Biochemist: This site on a PilZ domain-containing protein from Thalassoglobus mixes exposed hydrophobic side chains with charged ones. How does a nanobody cover the former while satisfying the latter?

The target sequence is: MSSSSKSTSETSTPVCRRKGERSPLPVEVKILVAERAISGIVRDVTMDTKGGGHAIGISLMHFEPLSVDSEYVCQTVTQVKQLPGEFKVQVRWCRYFEDEAFVSGGIIQ

The starting nanobody, numbered sequentially along its chain, is: QVQLQESGGGLVQPGGSLRLSCAASGTSFRLFASGWYRQAPGKERELVASIILGDMTAYAESVEGRFTISRDNVKNTLYLQMNSLKPEDTAMYYCRDIRSSSWGQGTQVTVSS

Backbone model:
Amino acid sequence: MSSSSKSTSETSTPVCRRKGERSPLPVEVKILVAERAISGIVRDVTMDTKGGGHAIGISLMHFEPLSVDSEYVCQTVTQVKQLPGEFKVQVRWCRYFEDEAFVSGGIIQ
Amino acid sequence: QVQLQESGGGLVQPGGSLRLSCAASGTSFRLFASGWYRQAPGKERELVASIILGDMTAYAESVEGRFTISRDNVKNTLYLQMNSLKPEDTAMYYCRDIRSSSWGQGTQVTVSS
């Protein structure tokens, strides 16, 4: 997206647009954090239209913070064709919302 | 501890409408990540709709444009408005709170002429 940098009034919150086809995918996941599993929801995935239609990007909602640049193993609760039952996400950004809810975007490894 | 109770299911003709409700009880509970799932006979339970913080919603492709998820945080209640019902929508419908991993007991929706 070549024009998104014109707004200079934004503080520390980057506008991040993933390339590729975005698909809503309301799939519950477990996110493995250290020795625990925390609950989350996939919001959408970015599909690789050049590489045969597998997911390459993801947006998640979850209920404790994740570290940017860290990798986490995720497991789907319900099988869907866009995601394997287990996959890794490298978190590229994480934003807090109120009441201990967070949204993250990342790259599926 | 969270307890979820669904209601509003029933028998309806194709093209009809139903509104499902899910009353939540427990200590200071808010429905920030909640969803409706359904299970038809002989099939696996599938996600129908979810609602998360900021009233962001997502829908299964098979129901998009026909079903609407919403919530009332004062009543601690989750809703599913189901319009233009089809026989394929026949299933037991379950409320889920994702934060607590809680399920309701389900309410039956039957769409039959």

Structural biologist: We can compare each mutant with the reference, the best design so far. All structures and binding effects here are computed, with no experimental test.

Biochemist: The binder's CDR2 Tyr59 only grazes target Pro26. Does Tyr59Lys strengthen binding?

Structural biologist: No, predicted binding stays about the same, so the reference stands. Lysine finds no steady partner, suggesting a peripheral position.

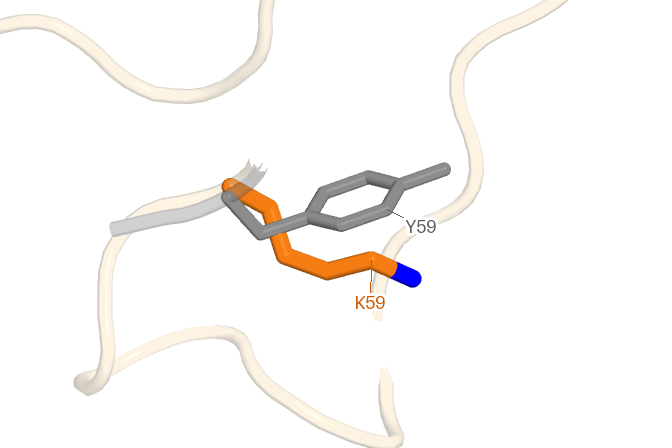
Tyr59Lys, with no target residue close enough to draw; close-ups show old side chains gray, new ones orange and target residues blue. In every panel, a dashed line is a polar contact in that particular model; the text follows the consensus of the predictions, so the two can differ.

Biochemist: The binder's CDR2 Gly54 has no steady contact, while CDR3 Ile98 touches target Glu28 and Ile41 and makes a backbone hydrogen bond to Ser39. What happens with Gly54Glu plus Ile98Val?

Structural biologist: Predicted binding goes up, making this the reference. Glu54 finds no partner and Val98 keeps only Glu28, but the binder shifts: its Arg30, Leu31 and Phe32 gain target Glu98, Phe97 and Met61, respectively. That repositioning may explain the gain, though neither mutation is isolated.

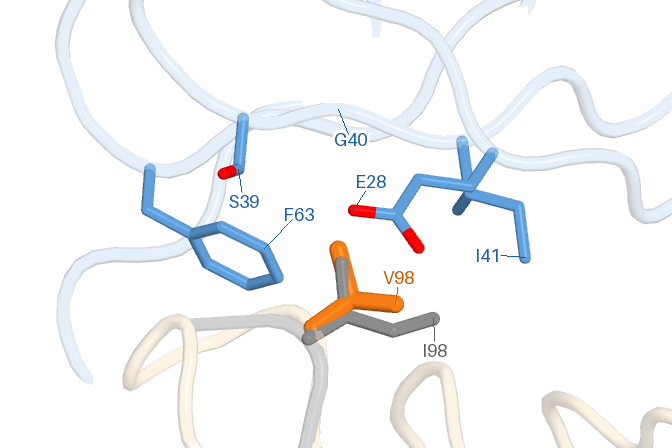
Ile98Val near target Glu28, Ser39 and Ile41.

Biochemist: The binder's CDR2 Ser50 hydrogen-bonds to target Pro26's backbone. CDR3 Arg99 lies against target Phe63 and Asp99, bonding to the latter's backbone. Which way do Ser50Tyr and Arg99Ile shift affinity?

Structural biologist: Sharply downward, in the prediction, so both are dropped. Tyr50 reaches target Glu28 and Ile41, but Ile99 only brushes Phe63. The binder moves and forfeits the CDR1 contacts just gained, which probably adds to the cost.

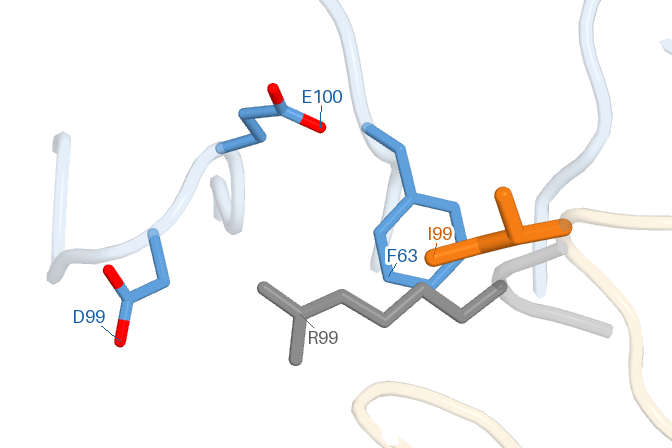
Arg99Ile near target Phe63, Asp99 and Glu100.

Biochemist: The binder's CDR1 Ala33 touches target Ile41, and CDR3 Arg96 forms a salt bridge with target Glu28. Do Ala33Gly and Arg96Leu strengthen binding?

Structural biologist: No, modeled binding weakens, and neither is kept. Glycine loses the contact, and leucine meets Glu28 without balancing its charge. Either could be responsible.

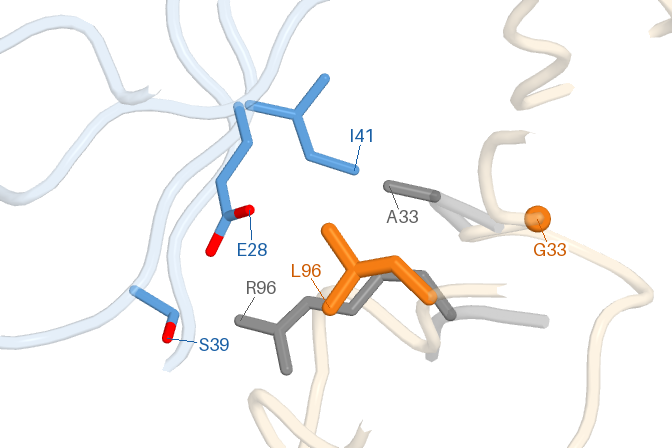
Arg96Leu and Ala33Gly near target Glu28, Ser39 and Ile41.

Biochemist: The binder's Arg96 and Val98 both contact target Glu28. What happens with Arg96Glu plus Val98Tyr?

Structural biologist: Binding likely goes down, so the reference stays. Tyr98 rests on target Ile41 in a shifted pose, while Glu96 puts negative charge beside Glu28. Repulsion is plausible, though the tyrosine may contribute.

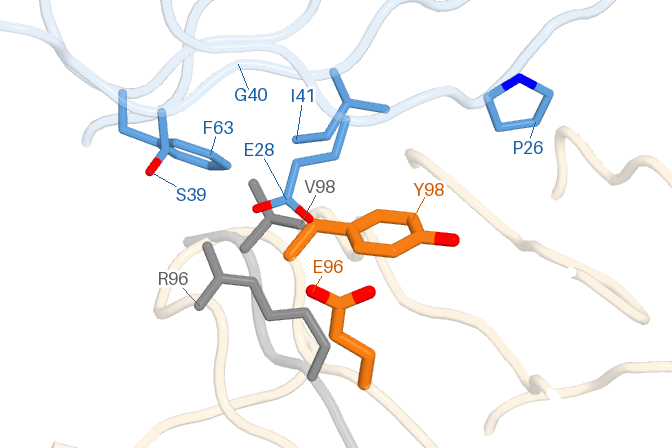
Val98Tyr and Arg96Glu near target Glu28, Ile41 and Phe63.

Biochemist: Take Val98Gly alone, removing that binder side chain from target Glu28. Which way does affinity move?

Structural biologist: Predicted affinity drops steeply, and valine stays. Glycine scarcely reaches the target, and the binder's Tyr37 and Arg99 lose hydrogen bonds to Glu28 and Asp99. Valine's branched side chain probably both fills space and steadies CDR3.

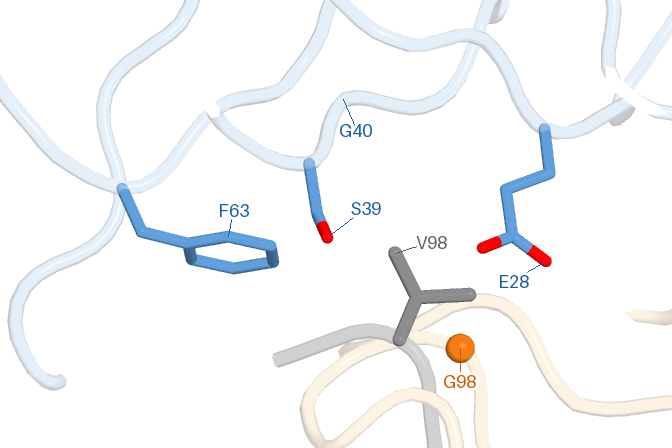
Val98Gly near target Glu28, Ser39 and Gly40.

Biochemist: The binder's CDR2 Ile52 nestles among target Pro26, Ile41, Arg43 and Met61. Does Ile52Tyr strengthen binding?

Structural biologist: No, binding is expected to weaken, so isoleucine stays. Tyrosine retains only Pro26. A long, flat ring seems to fit this spot less well than a compact, branched chain.

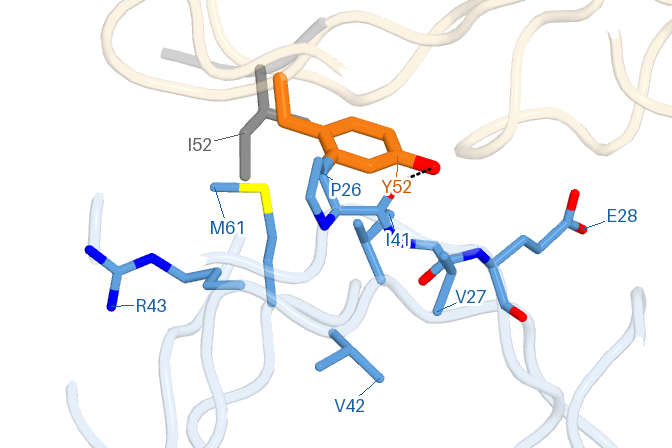
Ile52Tyr near target Pro26, Ile41, Arg43 and Met61.

Biochemist: What happens with Arg99Tyr, replacing the binder arginine that contacts target Phe63 and Asp99?

Structural biologist: Binding likely goes down, and arginine stays. Tyrosine keeps Phe63 and hydrogen-bonds to target Glu100, but loses Asp99. Arginine probably suits this acidic loop by combining a long nonpolar stem with a positive, hydrogen-donating tip.

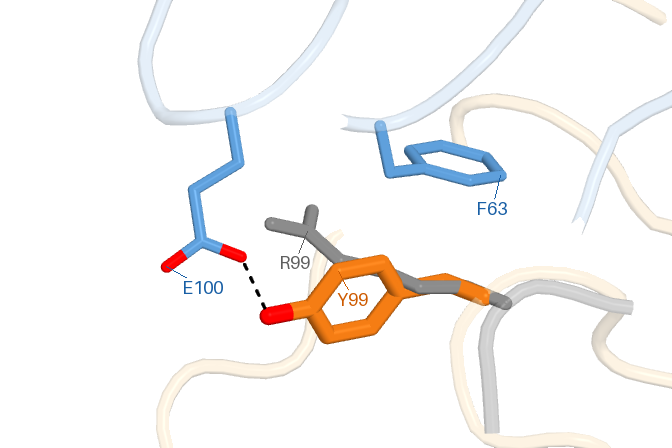
Arg99Tyr near target Phe63 and Glu100.

Biochemist: The binder's CDR1 Leu31 touches target Phe97 and Glu98, and its Arg99 still holds Phe63 and Asp99. Predict the direction for Leu31Gly with Arg99Asn.

Structural biologist: Far downward in computed affinity, so both are discarded. The pose shifts, Gly31 merely skims target Met61, and Asn99 keeps only Phe63. Shortening both side chains probably removes too much contact.

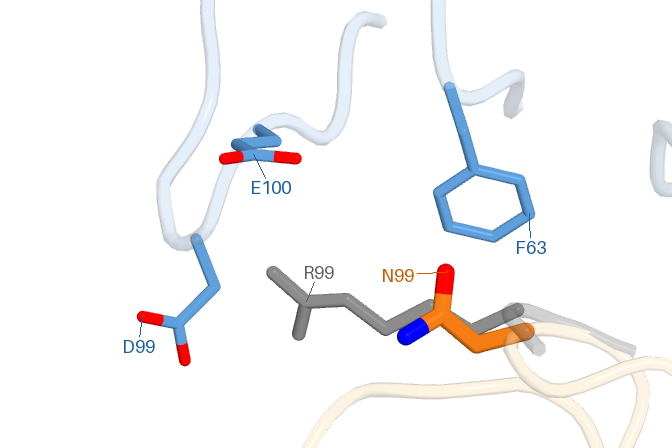
Arg99Asn near target Phe63, Asp99 and Glu100.

Biochemist: The binder's CDR1 Phe32 spreads across target Met61, Phe63, Phe97, Glu98, Asp99 and Ala101. Does Phe32Ile strengthen binding?

Structural biologist: Yes, predicted binding strengthens greatly, giving a new reference. Isoleucine touches just Met61, Phe63 and Phe97, all hydrophobic. The binder resettles, its Phe29, Leu47 and Leu53 gaining target Asp99, Pro26 and Val103. The smaller side chain may allow a better overall fit.

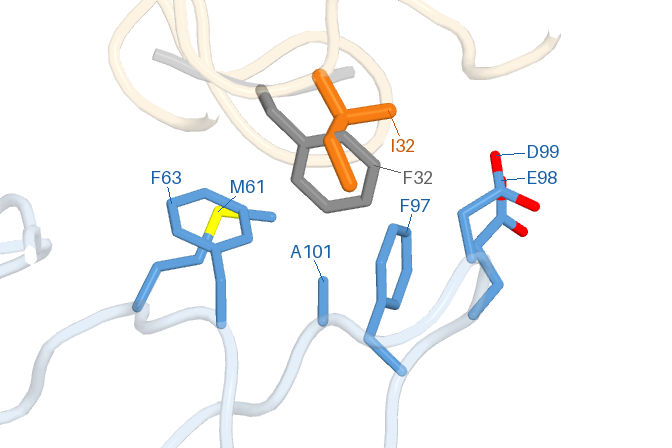
Phe32Ile near target Met61, Phe63 and Phe97.

Biochemist: In the binder's CDR1, Phe29 now touches target Asp99, and Arg30 pairs with target Glu98. What happens with Phe29Tyr plus Arg30Tyr?

Structural biologist: Binding likely goes down, and the pair is set aside. Tyr29 keeps Asp99, but Tyr30 has no steady partner, so the lost salt bridge is the likelier cause.

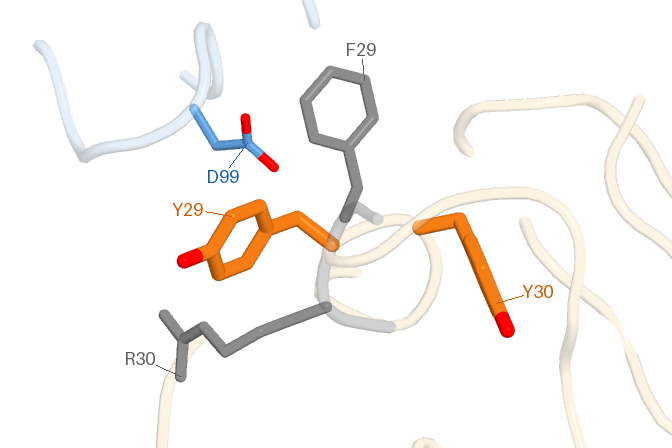
Arg30Tyr and Phe29Tyr near target Asp99.

Biochemist: The binder's CDR2 Ala58 touches target Pro26, and its Phe29 touches Asp99. Which way does Phe29Tyr with Ala58Leu shift affinity?

Structural biologist: Upward, by prediction, and both enter the reference. Tyr29 hardly reaches Asp99, whereas Leu58 covers target Leu25 and Pro26, and binder Ser50 regains its bond to Pro26's backbone. Extra hydrophobic burial is a reasonable explanation, but neither mutation appears alone.

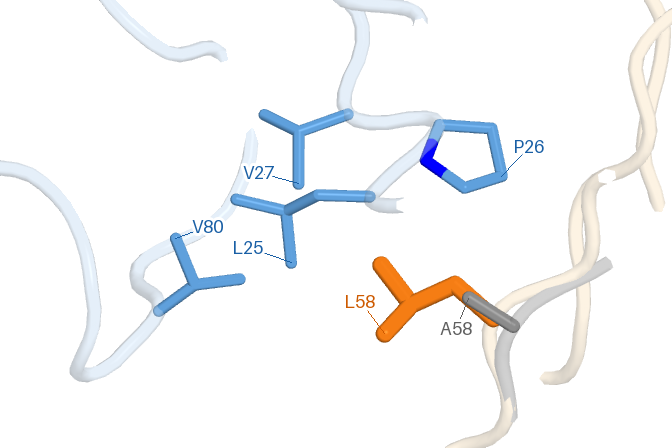
Ala58Leu near target Leu25, Pro26 and Val80.

Biochemist: The binder's CDR3 Ser101 hydrogen-bonds to target Ser39. Does Ser101Ala strengthen binding?

Structural biologist: No, modeled binding stays about the same, and serine remains. Alanine loses the bond, which may be worth little because water can substitute for it.

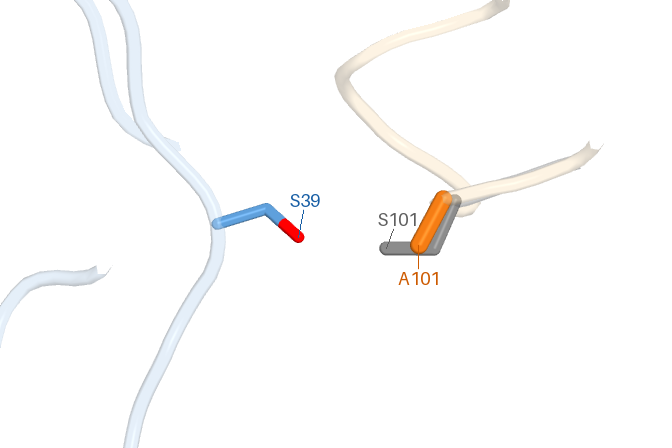
Ser101Ala near target Ser39.

Biochemist: The binder's CDR2 Leu53 leans on target Phe97. What happens with Leu53Ile?

Structural biologist: Binding likely stays put, as does the reference. Isoleucine keeps Phe97, so either isomer seems adequate. New salt bridges from binder Arg30 and Glu54 to target Asp99 and Arg43 bring no clear gain.

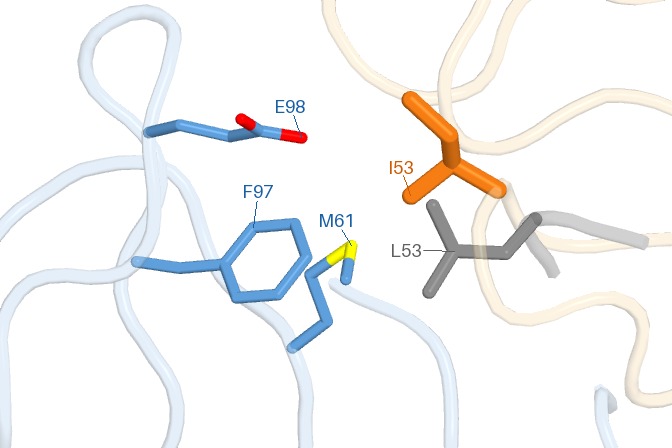
Leu53Ile near target Met61, Phe97 and Glu98.

Biochemist: The binder's Ile32 contacts target Met61 and Phe97, and its Leu58 covers Leu25 and Pro26. Predict the direction for Ile32Tyr with Leu58Phe.

Structural biologist: Downward; affinity likely drops, so neither is kept. Tyr32 adds a hydrogen bond to target Glu98, and Phe58 trades Leu25 for Pro24 and Arg43. However, the binder shifts, and its Ala33, Leu47 and Ser50 lose their previous contacts. The rings may be too bulky, consistent with the earlier result at position 32.

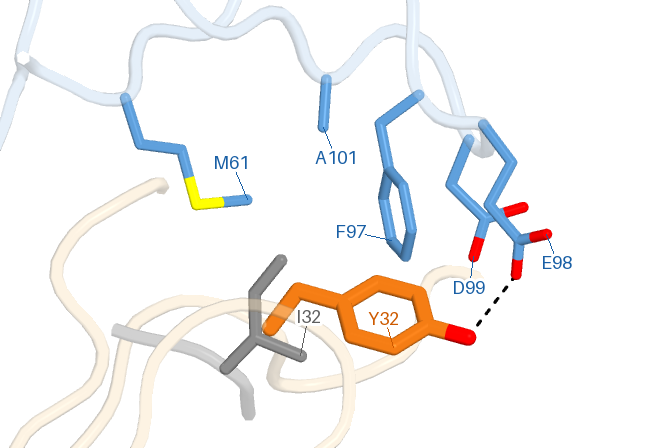
Ile32Tyr near target Met61, Phe97 and Glu98.

Biochemist: The binder's Ile52 still sits among target Pro26, Ile41, Arg43 and Met61, and CDR2 Met56 touches Pro24 and Arg43. Do Ile52Tyr and Met56Gln strengthen binding?

Structural biologist: No, predicted binding gets much weaker, and both are dropped. Tyr52 bonds to Arg43's backbone but again loses Ile41, while polar Gln56 only grazes methionine's partners. Lost nonpolar contact probably outweighs the new bond.

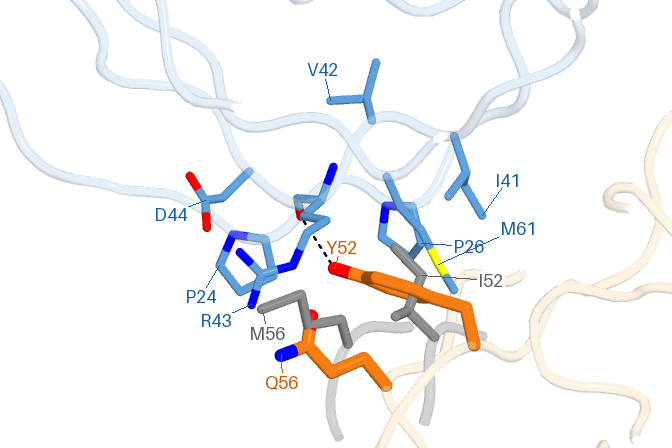
Ile52Tyr and Met56Gln near target Pro24, Ile41 and Arg43.

Biochemist: Which design is best overall?

Structural biologist: The one carrying Phe29Tyr, Phe32Ile, Gly54Glu, Ala58Leu and Ile98Val. Its interface is confidently modeled, and it is predicted to bind far better than the starting nanobody.

Its sequence is: QVQLQESGGGLVQPGGSLRLSCAASGTSYRLIASGWYRQAPGKERELVASIILEDMTLYAESVEGRFTISRDNVKNTLYLQMNSLKPEDTAMYYCRDVRSSSWGQGTQVTVSS

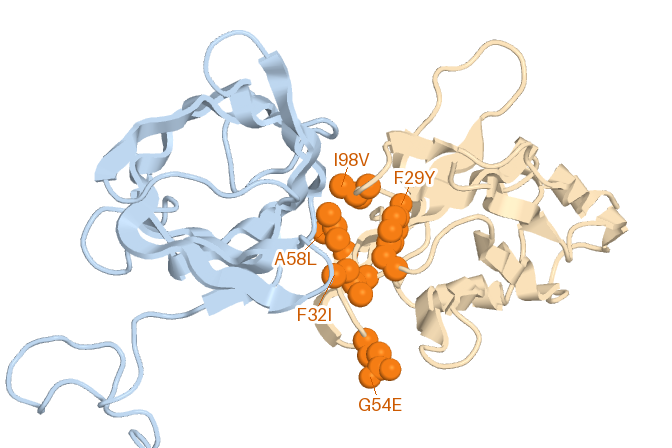
The final complex, with the target pale blue, the binder pale orange and side chains that differ from the start as orange spheres.

Biochemist: So what does this target want from a binder?

Structural biologist: The predictions favor aliphatic side chains over its hydrophobic surface: binder Ile32 on target Met61 and Phe97, Ile52 among Pro26, Ile41, Arg43 and Met61, and Val98 beside Glu28 and Ile41. With less certainty, they favor binder Met56 and Leu58 along target Pro24 to Pro26.

They also favor arginines facing the acids: binder Arg99 at target Asp99 and Glu100 and, judging from paired mutations, Arg96 at Glu28 and Arg30 at Glu98. Binder positions 53, 59 and 101 tolerate the changes tried. The things to avoid are aromatic rings at binder positions 32 and 52, glycine at 98, replacing Arg99, and probably negative charge beside target Glu28.